Editing a minibinder against the transcriptional regulator ImmR

The target is the HTH-type transcriptional regulator ImmR from Bacillota, or possibly one domain of it.

Target sequence: MLKDEIGQRLKRCRLKRKYSQEHIAAVLNCSQASYALYESGKRMIPIEKLIVLAKYYKVSTDYFLGIRLRNLE

Starting binder sequence: MEEEVLREVDRVLKNSPQSPYEAFGGLSEIVMKNKGLSEEVIDEIIRRFLASSKDLKYARRLSRVLRRDWARVKAEA

A model of the two together, with the target as the first chain:
Amino acid sequence: MLKDEIGQRLKRCRLKRKYSQEHIAAVLNCSQASYALYESGKRMIPIEKLIVLAKYYKVSTDYFLGIRLRNLE
Amino acid sequence: MEEEVLREVDRVLKNSPQSPYEAFGGLSEIVMKNKGLSEEVIDEIIRRFLASSKDLKYARRLSRVLRRDWARVKAEA
Repeated sequence: MLKDEIGQRLKRCRLKRKYSQEHIAAVLNCSQASYALYESGKRMIPIEKLIVLAKYYKVSTDYFLGIRLRNLE
Repeated sequence: MEEEVLREVDRVLKNSPQSPYEAFGGLSEIVMKNKGLSEEVIDEIIRRFLASSKDLKYARRLSRVLRRDWARVKAEA
């Protein structure tokens, strides 16, 4: 499911940078429990929070959504 | 050495005036890169971060995470 794929990619980005869940929850200004639900795929992350993380990690939102855009600019 | 770190901190704060999380991200990178920063230096970094922020409640939460990151990196060094 899309929530699961997004959650896995969120976790991958966080662990690659050795951030705790609280670190990201603080960035998003949400509870650590809410962030844990996004990461596990049990709750869909709101688009505004996904945009914040895309900017924070310096990646495209397409990465989190599993979209590959070939030859599009 | 510590003066160079604080100059980099000021640069990060100057370049990220609109968003506490963007400034926080730069400061977190500085803290994680410069292992062994003294408590006096991390206190000064946080003081400058809070002074630059328009959303103090949010910045205080971020500063607590920044201090935790500093403590973790110092313990691992």

Every structure and binding outcome here comes from computation, not experiment.

Round 1. R61L/D69L changes helix 4 of the binder. Arg61 forms a salt bridge with target Glu22, rests on Ala26 and hydrogen-bonds to Asn29 and the Cys30 backbone, while binder Asp69 hydrogen-bonds to target His23. Computed for this pair: much weaker binding. No reliable bound arrangement emerges, probably because leucine can make none of those polar links. The starting design remains the running best.

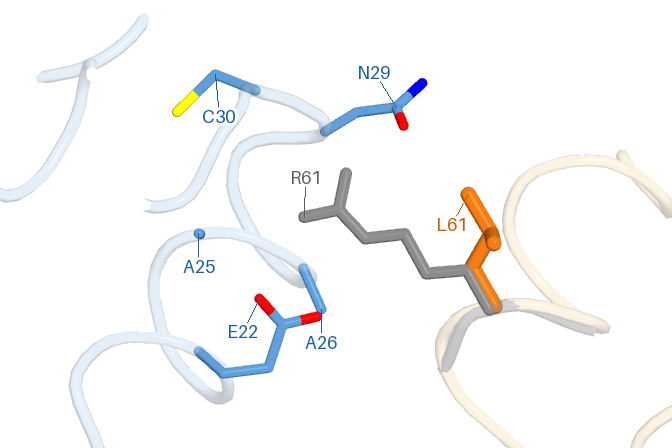
R61L overlaid on the earlier pose, with the old side chain gray, the new one orange, and target Glu22, Ala26, Asn29 and Cys30 blue. Dashes in these pictures mark polar contacts in a single prediction; the text counts only contacts that most of the models share.

Round 2. A23K/L27F replaces two residues in binder helix 2 that have no lasting target contact. In the model, the pair appears to boost binding, and it is carried forward. Neither new side chain engages the target, so the effect is probably indirect. Binder Tyr21 and Glu22 now meet target Lys55, and binder Ser28 meets target Tyr19, while some contacts with target Val27 and Asn29 lapse.

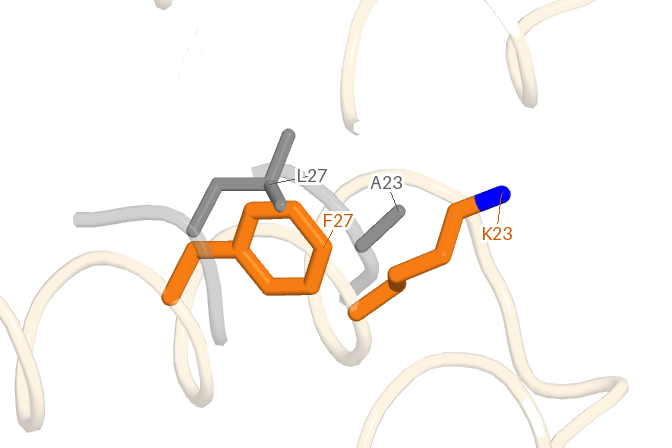
A23K/L27F, with no target residue near enough to draw.

Round 3. G25N/E29I alters binder Gly25, which grazes target Tyr19 and Tyr56, and binder Glu29, which forms a salt bridge with target Lys58. With these edits, predicted affinity falls sharply. Asn25 lies against target Tyr56 and hydrogen-bonds to its backbone, but Ile29 finds no partner, and contacts with target Lys55 disappear. The lost charge pair, crowding at position 25, or both may be responsible.

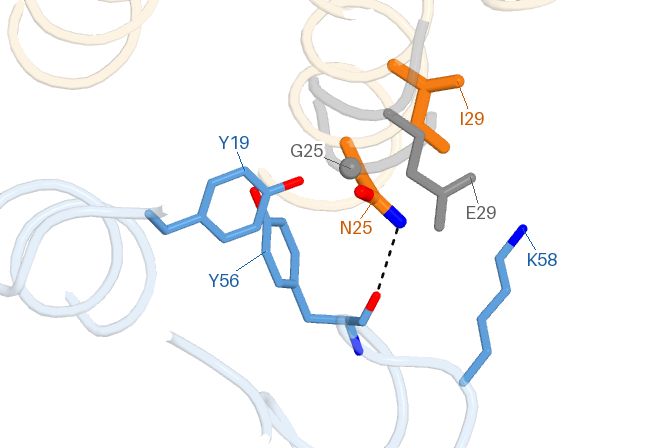
G25N/E29I beside target Tyr19, Tyr56 and Lys58.

Round 4. G25I/L62Y enlarges the same glycine and binder Leu62, which sits against target Ala26 and Val27. The computed result is far weaker binding. The binder cannot be placed with confidence, suggesting that at least one of these sites lacks room for a bulkier side chain.

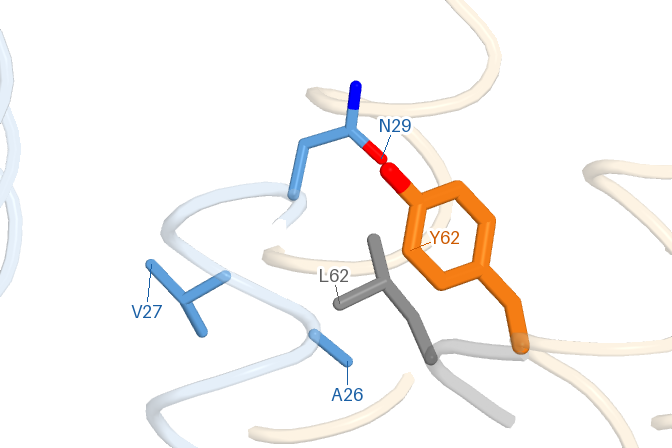
L62Y with target Ala26, Val27 and Asn29.

Round 5. V12I/P17S changes binder Val12 in helix 1 and Pro17 in the following loop, neither in steady contact with the target. According to the prediction, the pair improves binding, and it joins the running best. The new residues also stay off the target, and binder Ser28 loses a hydrogen bond to target Tyr56. The contacts do not explain the gain.

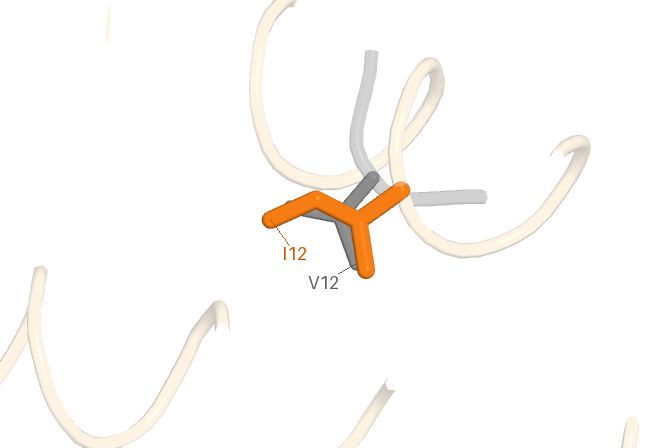
V12I, with no target residue within drawing distance.

Round 6. E22R/F24L edits binder Glu22, which leans on target Lys55, and binder Phe24, which covers target His23, Val27 and Tyr56. With this pair, modelled affinity drops steeply. Leu24 retains only His23, Arg22 has no stable partner, and binder Met32 leaves target Lys18 and Tyr19. Leucine probably cannot span the patch as a ring does, and target Lys55 may repel the arginine.

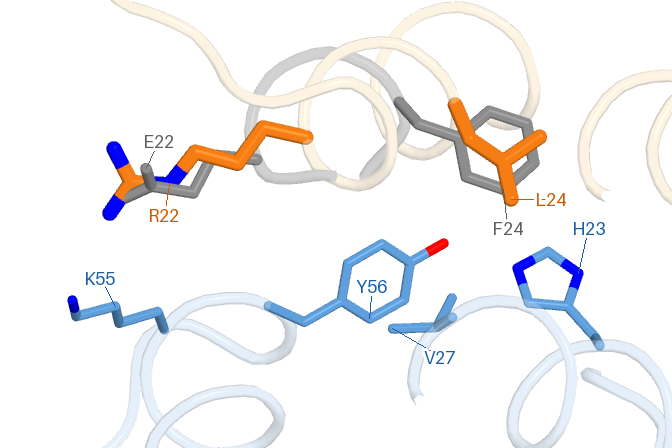
E22R/F24L near target His23, Val27, Lys55 and Tyr56.

Round 7. G25L/E29T revisits binder Gly25, still skimming target Tyr19 and Tyr56, and binder Glu29, which now only brushes Tyr19. Computed for these edits: much weaker binding. Leu25 reaches target Tyr56 and Thr29 makes no steady contact, while binder Tyr21 and Glu22 lose target Lys55, as in round 3. That repetition suggests a side chain at position 25 nudges helix 2 out of place.

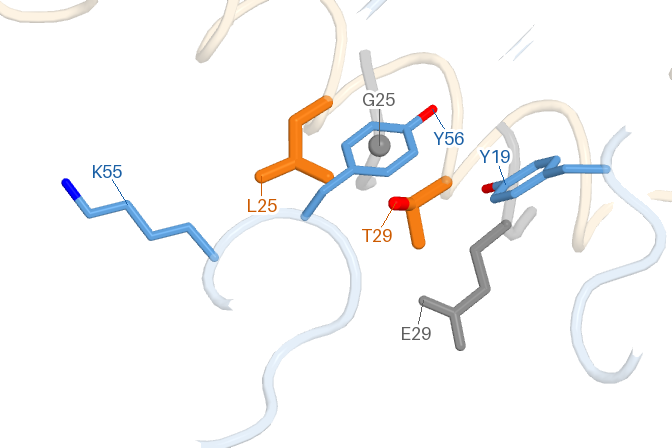
G25L/E29T alongside target Tyr19, Lys55 and Tyr56.

Round 8. Y21F/E22M/V65A changes three binder residues: Tyr21 lies on target Val52, Lys55 and Tyr56; Glu22 on target Lys55; and Val65 on target Glu22, His23 and Ala26. In the model, the combination appears roughly neutral, and it is not kept. Phe21 adds target Val27, which binder Phe24 loses; Met22 keeps Lys55; and the smaller Ala65 gives up Ala26. Small gains and losses may cancel.

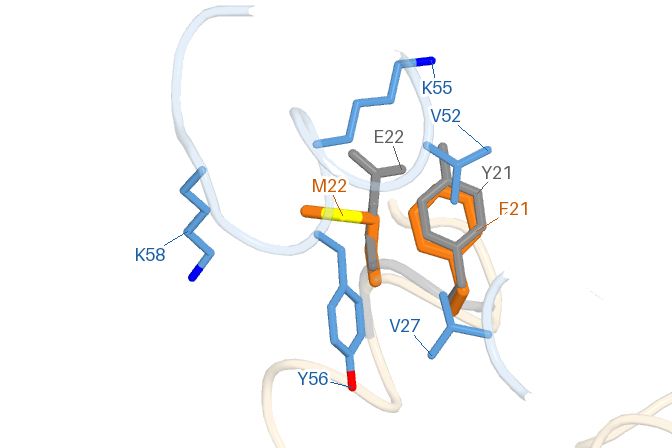
Y21F/E22M with target Val27, Val52, Lys55 and Tyr56.

Round 9. M32A/V65K replaces binder Met32, which touches target Lys18 and Tyr19 from helix 2, and binder Val65, seated on target Glu22, His23 and Ala26. With both edits, expected affinity falls a long way. No dependable complex is found. Alanine may be too short to reach the target loop, while lysine may fit poorly in valine's compact site despite the nearby glutamate.

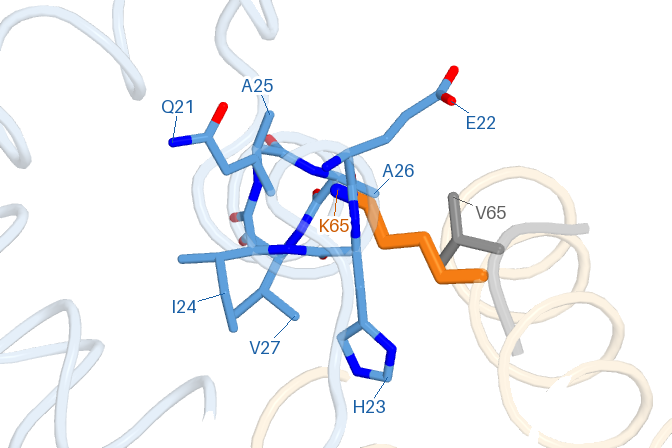
V65K superimposed on the earlier pose, near target Glu22, His23 and Ala26.

Round 10. Y21N/S28K/D69S alters binder Tyr21, on target Val52, Lys55 and Tyr56, and binder Ser28, on target Tyr19. Binder Asp69 here also touches Tyr19 and hydrogen-bonds to target Ser20 and His23. The calculation gives far weaker binding. The binder's position becomes uncertain; losing the ring, inserting a long charged side chain and shortening a hydrogen-bond partner could each contribute.

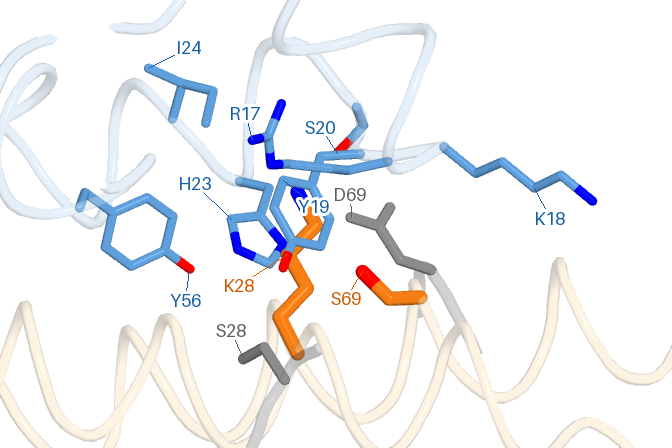
S28K/D69S overlaid on the earlier pose, with target Tyr19, Ser20, His23 and Tyr56.

Round 11. Q18L/Y21F/R68K changes binder Gln18, a loop residue without steady target contact; binder Tyr21, on target Val52, Lys55 and Tyr56; and binder Arg68 in helix 4, salt-bridged to target Glu22. As modelled, the set appears to strengthen binding, and it becomes the running best. Phe21 adds target Val27, Lys68 keeps the salt bridge and also lies against Glu22, and Leu18 stays clear. A better nonpolar fit is plausible, but Y21F was also in round 8's neutral set, and no single edit can take the credit.

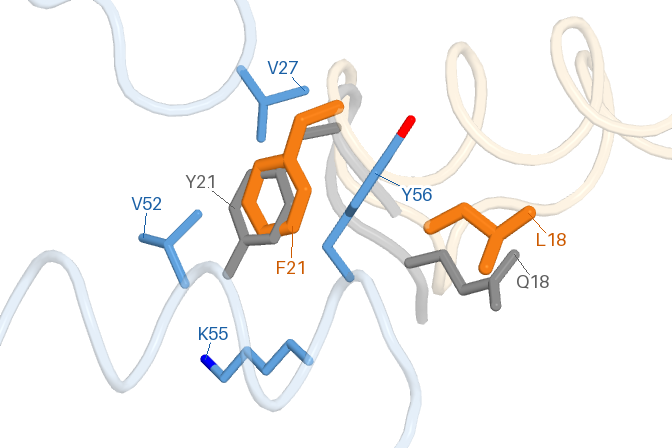
Q18L/Y21F with target Val27, Val52, Lys55 and Tyr56.

Round 12. F24L/R61T/D69L replaces binder Phe24, on target His23, Val27 and Tyr56; binder Arg61, which touches target Ala26 and hydrogen-bonds to Asn29 and the Cys30 backbone; and binder Asp69, hydrogen-bonded to target His23. With these edits, predicted affinity plunges. No convincing binding mode remains, likely because both contacting helices lose anchors at once.

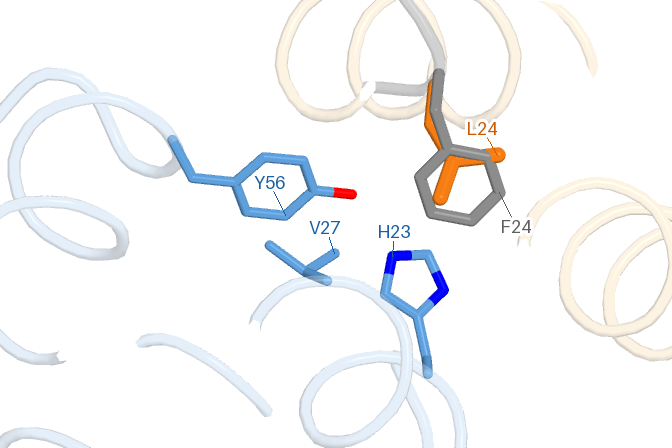
F24L placed on the earlier pose, beside target His23, Val27 and Tyr56.

Round 13. M32Y/Y58L edits binder Met32, resting on target Tyr19, and binder Tyr58 in helix 4, which contacts target Val27 and Asn29 and hydrogen-bonds to the Val27 backbone. Computed for this pair: greatly weakened binding. The complex is too uncertain to assign contacts. Leucine lacks tyrosine's hydroxyl, and a rigid ring may not fit where flexible methionine does.

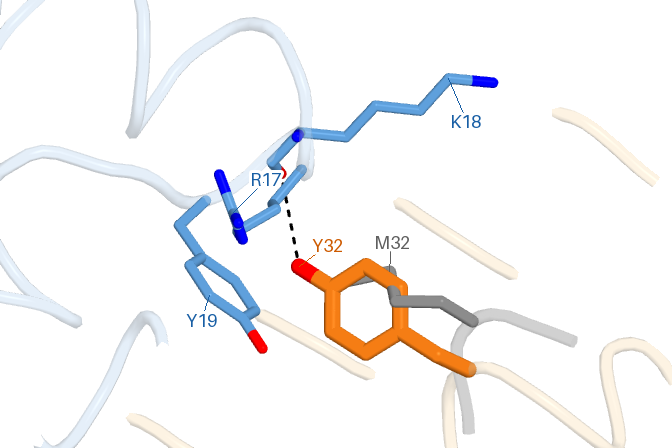
M32Y next to target Arg17, Lys18 and Tyr19.

Round 14. S28T/D69N changes binder Ser28, against target Tyr19, and binder Asp69, hydrogen-bonded to target His23. By the prediction, the pair appears about neutral, so the running best is unchanged. Thr28 and Asn69 preserve those contacts. Asparagine resembles aspartate but is uncharged, suggesting that position 69 does not need a negative charge.

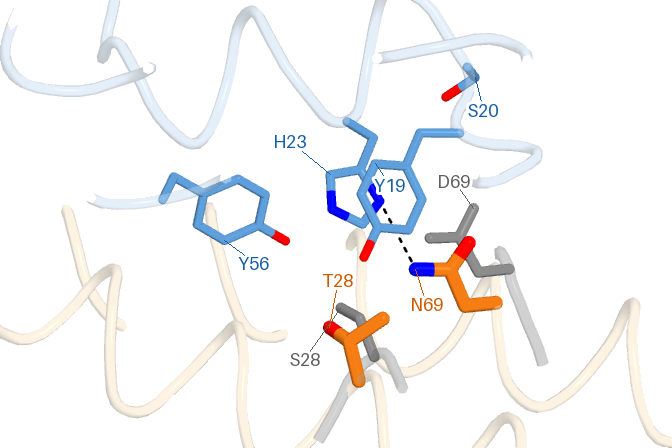
S28T/D69N among target Tyr19, Ser20, His23 and Tyr56.

Round 15. F21D/D69G replaces binder Phe21, which spans target Val27, Val52, Lys55 and Tyr56, and binder Asp69, the partner of target His23. With this pair, computed affinity falls heavily. No trustworthy placement results. Aspartate would put a charge on a largely nonpolar patch, while glycine removes the hydrogen-bonding side chain and may loosen helix 4.

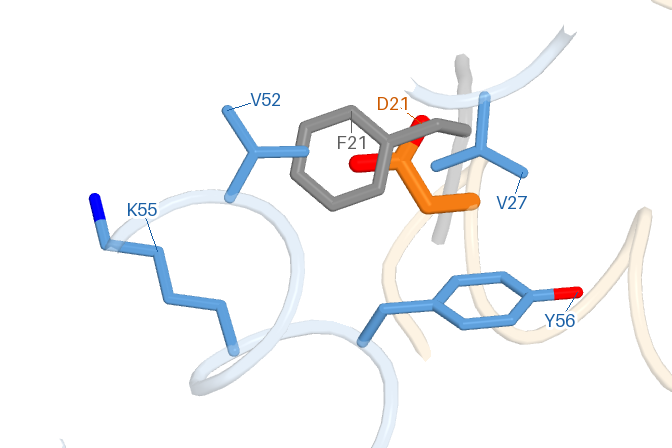
F21D facing target Val27, Val52, Lys55 and Tyr56.

Round 16. F21L/D69E edits the same two binder residues, starting from the same contacts. The computed outcome is weaker binding, though the loss is smaller than in round 15. Leu21 holds target Val27 and Tyr56 but loses Val52 and Lys55, while Glu69 hydrogen-bonds to target Ser20 and His23. The extra polar links may fail to make up for the ring's lost coverage.

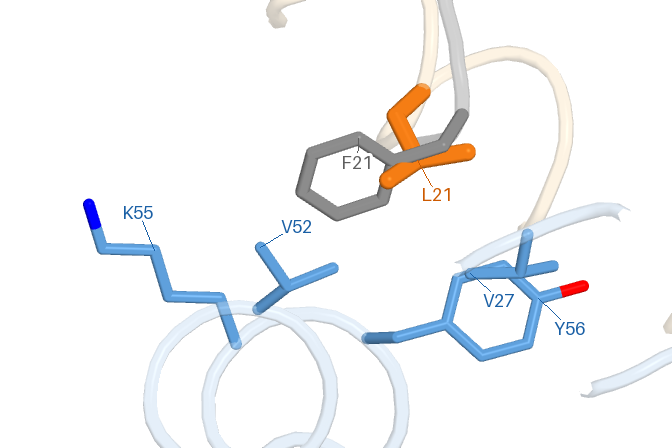
F21L with target Val27, Val52, Lys55 and Tyr56.

Round 17. R61V/V65L alters binder Arg61, which reaches target Ala26, Asn29 and Cys30, and binder Val65, on target Glu22 and His23. In the model, the pair appears to compromise binding severely. As with the other Arg61 replacements, no clear bound structure forms. Losing arginine's hydrogen bonds is a likely cause, although Leu65 may also crowd its site.

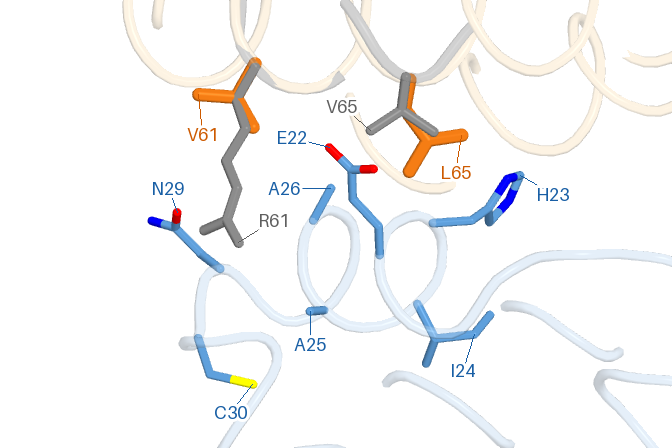
R61V/V65L superimposed on the earlier pose, with target Glu22, His23, Ala26, Asn29 and Cys30.

Round 18. F24A/Y58M replaces binder Phe24, on target His23, Val27 and Tyr56, and binder Tyr58, on target Val27 and Asn29. With these edits, expected affinity drops markedly. Ala24 touches only Tyr56, Met58 makes no lasting contact, and the binder shifts, taking its Phe21 off target Val27, Lys55 and Tyr56. One or both of the removed rings probably help hold the helices in position.

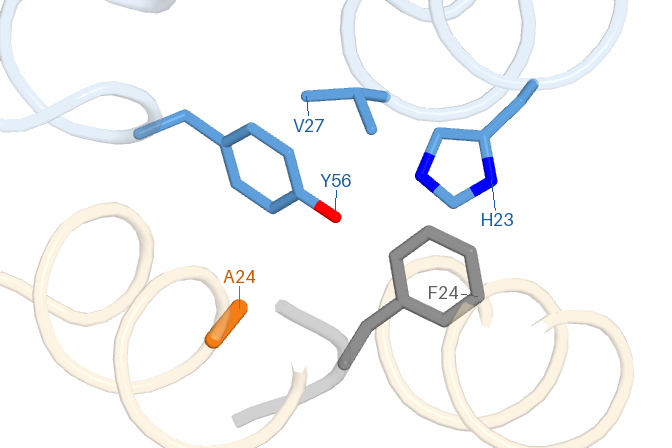
F24A near target His23, Val27 and Tyr56.

The best design overall comes from round 11. It carries V12I/P17S/Q18L/Y21F/A23K/L27F/R68K and is predicted to bind far better than the start, with a confidently modelled interface.

Final binder sequence: MEEEVLREVDRILKNSSLSPFEKFGGFSEIVMKNKGLSEEVIDEIIRRFLASSKDLKYARRLSRVLRKDWARVKAEA

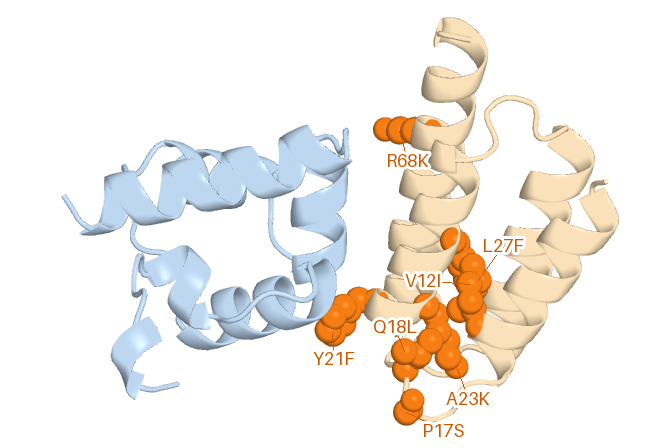
The whole final complex, with the target pale blue, the binder pale orange and side chains that differ from the start as orange spheres.

The predictions favor a binder with aromatic rings at positions 21 and 24 of helix 2, together covering target His23, Val27, Val52, Lys55 and Tyr56. Further along, they favor glycine at 25, with serine or threonine at 28 and methionine at 32 against target Tyr19. Edits away from the interface can help too, for reasons the contacts leave unclear.

On binder helix 4, the favored pattern is Tyr58 hydrogen-bonding to the target Val27 backbone, Arg61 reaching target Asn29 and Cys30, and modest nonpolar side chains at 62 and 65. A positive residue at 68 pairs with target Glu22, and aspartate or asparagine at 69 hydrogen-bonds to target His23.

The predictions disfavor removing the binder's rings at 21, 24 or 58, replacing its Arg61 or Met32, and adding bulk at 25, 62 or 65. Each of these changes came with other edits, so their individual costs remain inferences.